The binder covered a patch on TauB, the ATP-binding protein of a taurine importer from Bacillota. A loop bearing an exposed tryptophan and an arginine ran through this patch, next to a largely nonpolar surface formed by neighbouring helices and a strand. Nothing here was measured: all structures and effects on binding were computational predictions.

Target sequence: MSIRLKNVHADYEGKAIFTDFSLELPAHGALAVLGPSGSGKTTLLRLLAGLITPQKGAVEGLVGKTISMVFQENRLLPWCTSYENIALVQKKRLACPQTLAWLERMELAAWRDSYPNELSGGMQRRVALGRACAFGGDILLLDEPFTGIDEALRERLVPHIKSAAELIVLVTHDSEEAELFKAEKLVLDAV

Starting design, a 65-residue minibinder: MTEEERKAEKRKELEKAREFLKNPDSREELYDLLLPLPIITGVNLPEEFRKEQIEVIEEKLAALD

Co-folded model of the target and the binder:
């Protein structure tokens, strides 16, 4: 069952962000959402994640699907190490092979026992990415996921991230990121 | 930074986290911090999770001694 928004109306802080907005997502692969600040990129992700409800219309096709999301903020548990932050989303407990594999894919193996305040912003971002990818699922929602990550590292990370979910929805301001994901593009207009 | 300074800073951070988790006024902030986990895991047991994390922090504090 395809995921789609049907005639959606949604506000943010009293401003109409979407009015009679419809969109059908691809069944597989990646969709890149581009557009200026305030065009509704994050609002779209929050609608897809079920974190906000449209005032009118519907979001369909999400029943039975697992959703993983990387927010603009890293939202790491500060009392948990890199390993522990990722392991929290795994069904298995300590020393989970999938958790260790994701630390390696995020190039954080040497920092498995580090706490977030011992990591750079880019390293914290990669822990958040690893956590979301380790869960995997049907849909992975990424809100500007490469903040603080240089271009060469980004290129190495993208293949791993693409393998983590059947559909990726990427919010970005950088068309290079859309190309790396081989994503269909959706350009939102200023409101 | 010396090993002793690193341990002192770690203790302060763990004590801060423990007080955050024990403070009933922090529940809204805790729910915001946990927001990725319910989306990712589909499990939302904030009070059980809070108690479990306090125990984890206590174990880590004891290990610094």
């Amino acid at each position: 069952m395809s995921i789609r928004l049907k005639n959606v109306h949604a506000d943010y802080e009293g401003k109409a962000i979407f009015t009679d907005f419809s969109l059908e997502l691809p069944a597989h692969g990646a969709l890149a959402v581009l557009g200026p600040s305030g065009s509704g990129k994050t609002t779209l992700l929050r609608l897809l994640a079920g974190l906000i409800t449209p005032q009118k219309g519907a979001v369909e096709g999400l029943v039975g699907k697992t959703i993983s999301m990387v927010f603009q903020e890293n939202r790491l548990l500060p009392w948990c190490t890199s390993y522990e932050n990722i392991a929290l989303v795994q069904k298995k407990r300590l020393a989970c092979p999938q958790t260790l594999a994701w630390l390696e894919r995020m190039e954080l193996a040497a920092w498995r026992d580090s706490y977030p305040n011992e990591l750079s912003g880019g390293m914290q971002r990669r822990v958040a990415l690893g956590r979301a990818c380790a869960f995997g699922g049907d849909i992975l929602l990424l809100d500007e996921p490469f903040t603080g990550i240089d271009e060469a590292l980004r290129e190495r990370l993208v293949p791993h991230i693409k393998s983590a979910a059947e559909l990726i929805v990427l919010v970005t301001h950088d068309s290079e990121e859309a190309e790396l994901f081989k994503a269909e593009k959706l350009v939102l207009d200023a409101v | 930074m010396t090993e002793e300074e690193r341990k002192a800073e770690k203790r302060k951070e763990l004590e801060k986290a423990r007080e955050f988790l024990k403070n009933p006024d922090s529940r809204e902030e805790l729910y915001d911090l946990l927001l990725p986990l319910p989306i990712i895991t589909g499990v939302n047991l904030p009070e059980e999770f809070r108690k479990e994390q306090i125990e984890v922090i206590e174990e880590k504090l004891a290990a610094l001694d």

At the start, the binder's first and third helices flanked target W79. Its second helix lay against target R75, and the following loop reached toward target F71 and F135.

## Trial 1: L33I+I39V

Binder L33, in the second helix, packed against target R75, L77 and W79, while loop residue I39 touched target L51, I67 and F71. Following L33I+I39V, the complex was predicted to be less stable. I33 kept no steady contact, and V39 lost F71. Both side chains remained nonpolar, so altered shape or shorter reach was the likely cause, though the blame could not be divided.

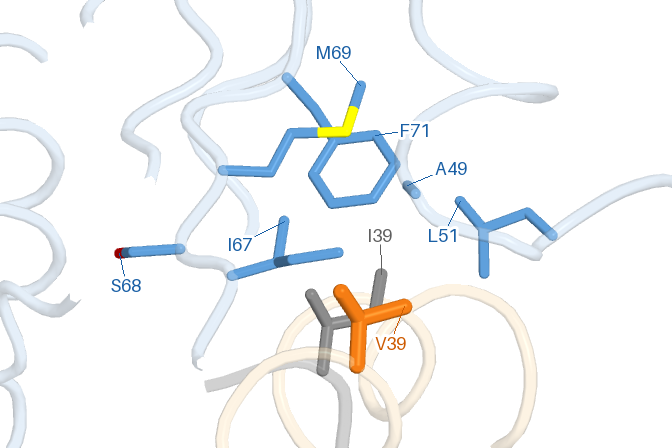
I39V near target L51, I67 and F71, with the old side chain gray, the new one orange and target residues blue. Throughout, dashed lines are the polar contacts of just the one model drawn; the text follows the consensus of the predictions, so the two can differ.

## Trial 2: T41F

T41, in the binder's loop, only grazed target F135. The modelled interaction was essentially unaffected by T41F, and the starting design was kept. The new ring found no steady partner, and a hydrogen bond gained elsewhere, from binder E13 to target N117, brought no clear benefit.

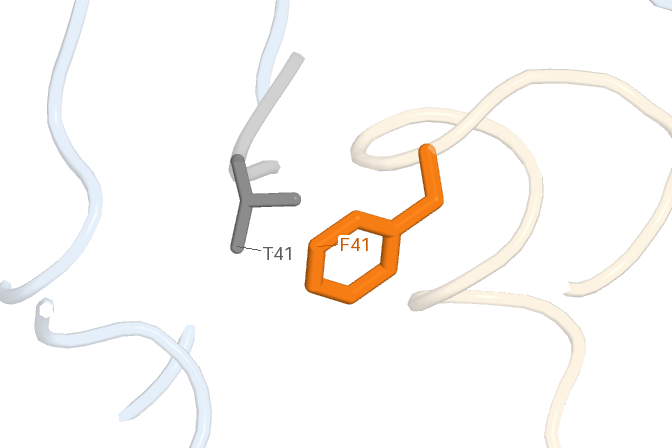
T41F, with the old binder laid onto the new pose and no target residue close enough to draw.

## Trial 3: L14Q+I39M

Binder L14, in the first helix, brushed target W79, and I39 lay against target L51, I67 and F71. With L14Q+I39M introduced, the predicted verdict was a large impairment. The variant could not be placed confidently on the target. Polar glutamine may have disturbed the binder's own packing, or flexible methionine may have fitted poorly.

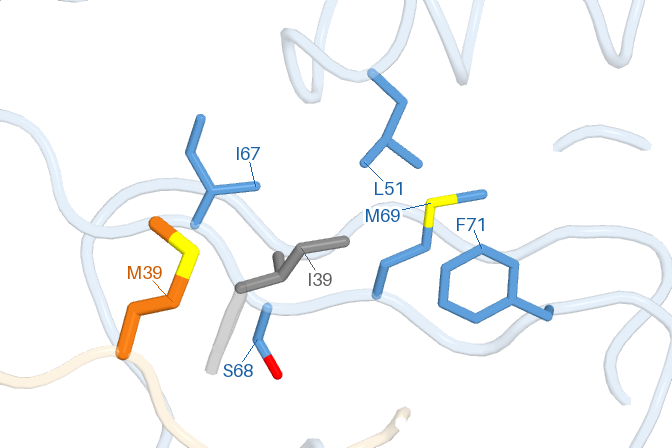
I39M near target L51, I67 and F71, with the variant laid onto the earlier design's pose.

## Trial 4: L14I+L21M

Both leucines belonged to the binder's first helix, where L14 skimmed target W79 and L21 packed against it. The L14I+L21M variant showed reduced predicted binding. No reliable pose emerged, so contacts offered no explanation for the cost of these conservative substitutions.

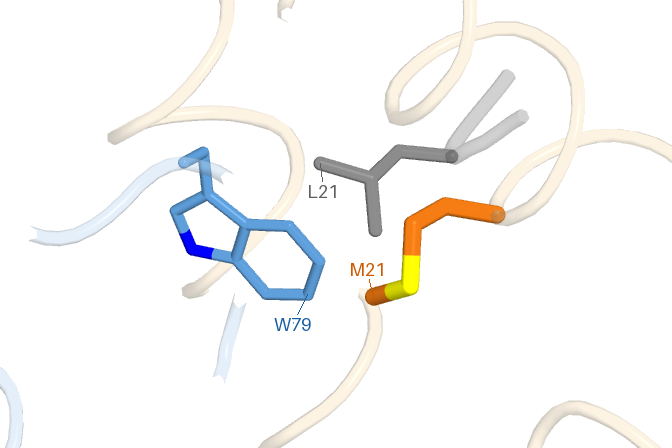
L21M beside target W79.

## Trial 5: D32K+I40E

Binder D32, in the second helix, hydrogen-bonded through its backbone to target R75, and loop residue I40 packed against target S68, V89 and F135. On this target, D32K+I40E was a probable wash and was not kept. K32 retained the backbone bond, which needs no particular side chain. E40 merely brushed target T66, but binder L37 gained packing against target R131, perhaps compensating.

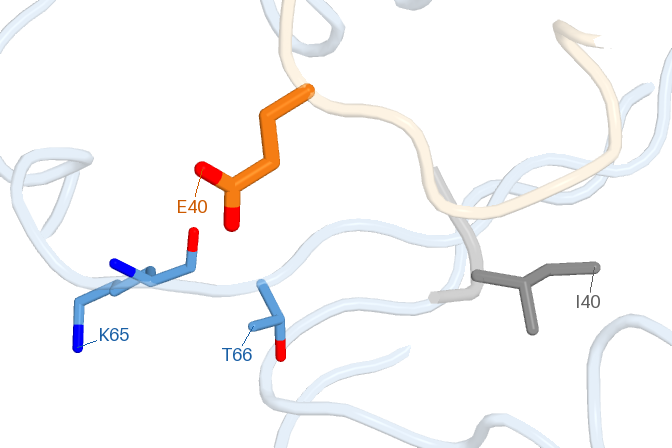
I40E near target K65 and T66, with the old binder laid onto the new pose.

## Trial 6: A17D

A17, in the binder's first helix, packed against target W79. Following A17D, the computed complex was more stable, and this became the best design so far. D17 still lay against W79, and binder E13 gained a hydrogen bond to target N117. That bond had appeared without benefit in trial 2, so contacts did not fully explain the gain. A short polar side chain may suit the edge of the exposed ring.

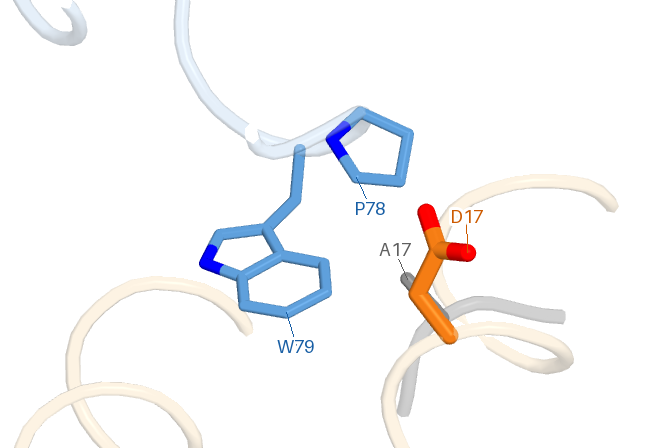
A17D beside target P78 and W79.

## Trial 7: L21M+I40V

In the A17D design, binder L21 rested on target W79, and I40 on target V89 and F135. The predicted interaction suffered with L21M+I40V. M21 still reached W79, whereas the shorter V40 had no steady contact. That lost packing may have mattered, but L21M had now featured in two weaker pairs and could not be excused.

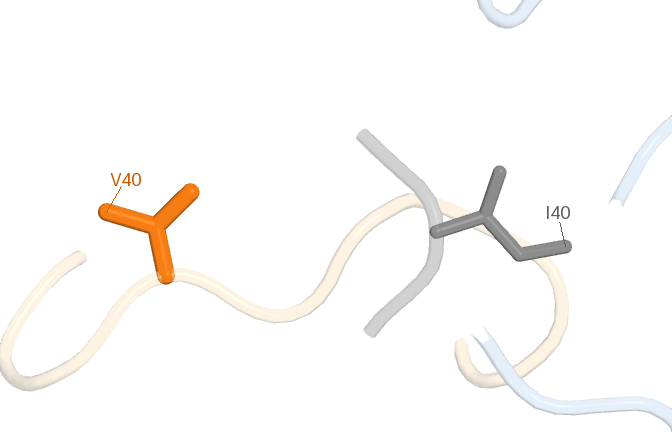
I40V, with the old binder laid onto the new pose and no target residue within drawing range.

## Trial 8: E15Q

E15, in the binder's first helix, had no steady partner on the target. When E15Q was introduced, the prediction was little change, and it was not carried forward. Q15 also stayed clear of the target, so removing the charge probably mattered little.

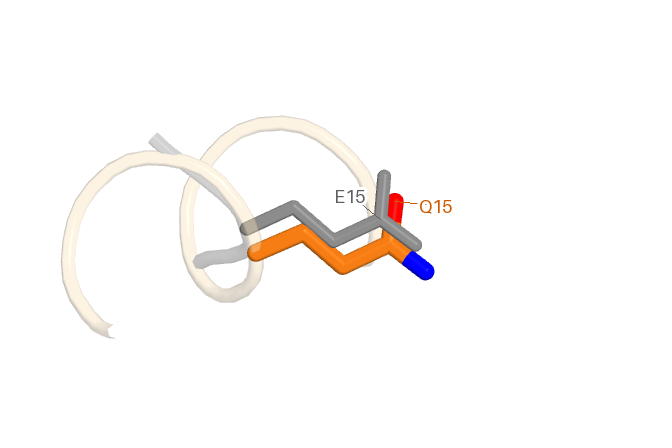
E15Q, with no target residue near enough to draw.

## Trial 9: K60Y

Binder K60, in the third helix, formed a salt bridge with target E84 and hydrogen bonds to target Y115 and the backbone of W79. The K60Y variant showed greatly reduced binding in the prediction. Its position on the target was uncertain. Lysine's flexible chain delivers a positive group that can donate hydrogen bonds in several directions, a role that rigid, neutral tyrosine probably could not fill.

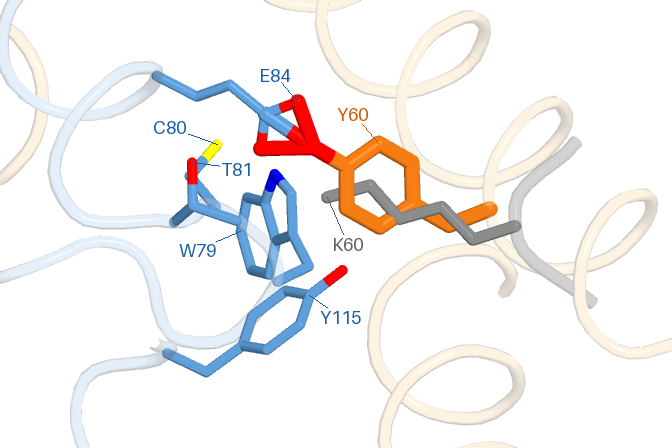
K60Y among target W79, C80, T81, E84 and Y115.

## Trial 10: P36G

P36, at the end of the binder's second helix, packed against target F71 and R75. P36G was a probable improvement, and it joined A17D in the best design so far. G36 only grazed target I67 and F71, but binder P38 now packed against target F135. Exchanging proline's constrained backbone for glycine's flexible one may have let the following loop settle differently.

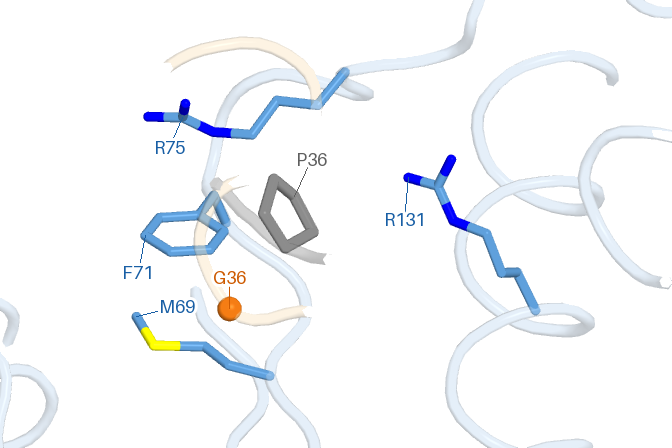
P36G near target M69, F71, R75 and R131.

## Trial 11: I40E+I57V

By now binder I40 had no steady target contact, while I57, in the third helix, packed against target W79. Following I40E+I57V, the modelled complex was more stable, and both substitutions were carried forward. E40 packed against target F135, presumably through its nonpolar stem, V57 kept W79, and binder L37 gained target L88. The loop may have seated better, but neither substitution was tried alone, so the credit belonged to the pair.

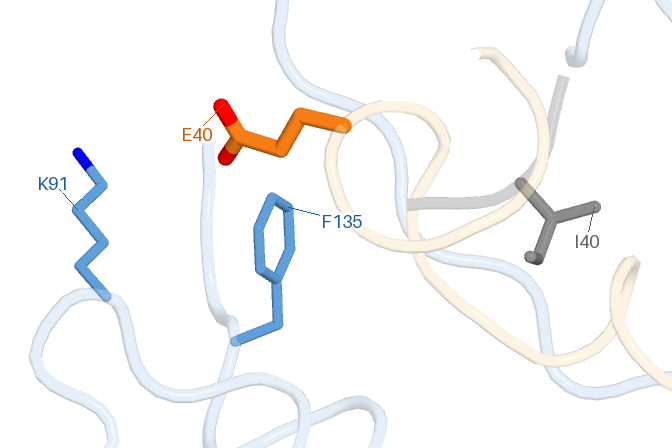
I40E near target K91 and F135, with the old binder laid onto the new pose.

## Trial 12: D32K+T41F

In the best design so far, binder D32 formed a salt bridge with target R75 as well as its backbone bond, and T41 lightly touched target L88 and V89. The interaction was predicted to suffer with D32K+T41F. F41 packed against L88 and binder I39 gained target A49, but K32 lost the salt bridge. The added packing apparently did not cover that loss.

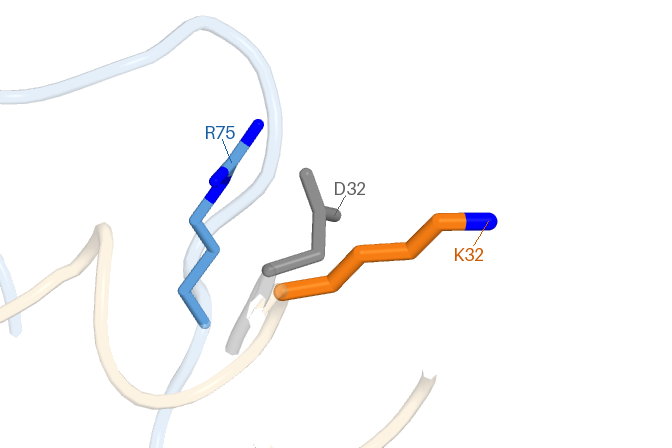
D32K beside target R75.

## Trial 13: D65N

D65, the binder's last residue, made no steady contact with the target. With D65N introduced, the computed verdict was no appreciable change, and the aspartate stayed. N65 likewise found no partner, as might be expected of a free chain end.

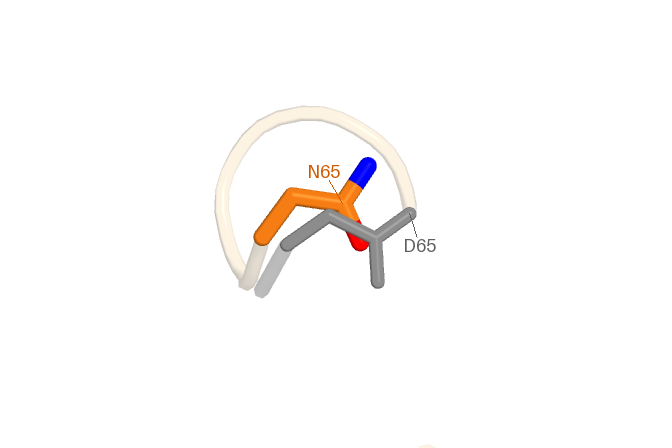
D65N, with no target residue close enough to show.

## Trial 14: D32K

Here binder D32, with its backbone bond and salt bridge to target R75, was changed alone. The D32K variant showed weaker predicted binding. The backbone bond survived, but the salt bridge went, as did binder F49's packing against target L77. Lysine put a positive charge beside a positive arginine, which was probably unfavourable. Its tolerance in trial 5 may reflect the accompanying I40E, or the absence of a salt bridge to lose at that stage.

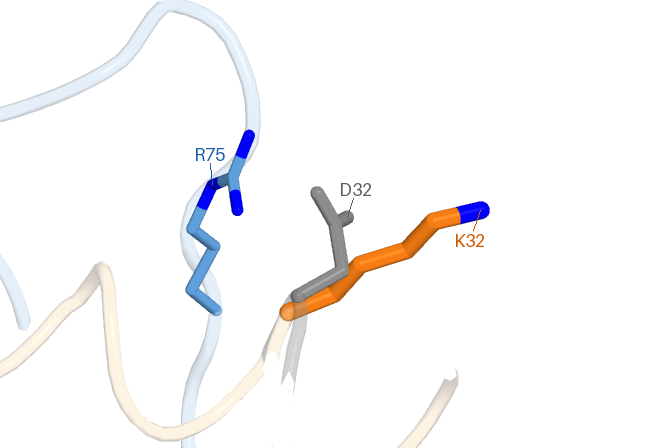
D32K next to target R75.

## Trial 15: D17L

Binder D17 lay against target W79. D17L was a probable impairment, and a large one. No trustworthy pose was found. Leucine might seem a natural partner for tryptophan, but the order of aspartate, then alanine, with leucine faring badly, suggested a site that preferred a compact, polar side chain.

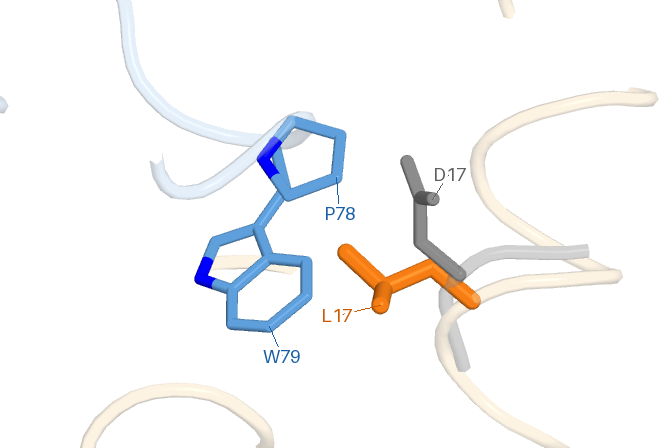
D17L near target P78 and W79, with the variant laid onto the earlier design's pose.

## Trial 16: L14I

Binder L14 made only glancing contact with target W79. Following L14I, the complex was expected to be less stable. I14 had no steady target contact, although so light a touch hardly explained the loss. Every variant that replaced L14 fared worse, so leucine may also have supported the binder's own helix packing.

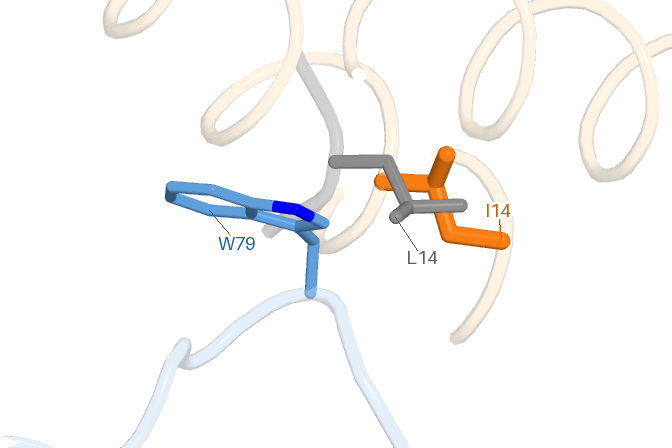
L14I beside target W79.

## What the target wanted

The best design overall came from trial 11 and carried A17D+P36G+I40E+I57V. It was predicted to bind far better than the start, with a confidently modelled interface.

Final design: MTEEERKAEKRKELEKDREFLKNPDSREELYDLLLGLPIETGVNLPEEFRKEQIEVVEEKLAALD

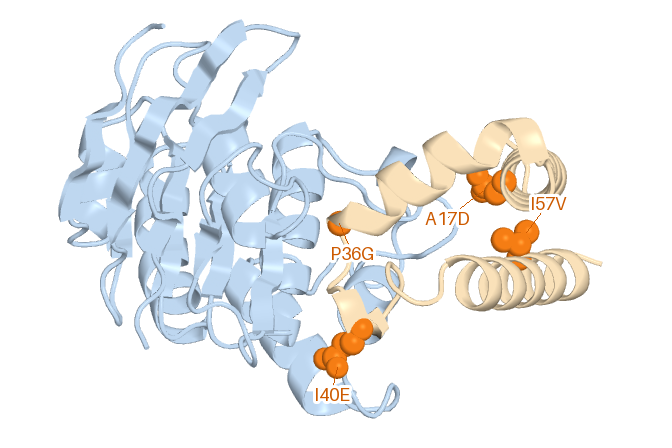
The whole final complex, with the target pale blue, the binder pale orange and side chains that differ from the start as orange spheres.

The predictions favoured surrounding target W79 with nonpolar side chains at binder F20, L21, L33 and V57, along with a hydrogen bond from Q53 and a compact aspartate at 17. They also favoured complementary charges: binder K60 by target E84, and binder D32 by target R75. Glycine was preferred to proline at binder position 36, where its backbone bonded to target R131 in the final model. Beyond it, binder L37, P38, E40 and F49 covered target L77, L88, V89 and F135.

The predictions argued against tyrosine at binder position 60, leucine at 17, lysine at 32 and replacing L14. L21M, L33I, I39V, I39M and I40V were suspect, though each was tried only in a pair. Removing the charge at binder positions 15 and 65, away from the interface, made little predicted difference.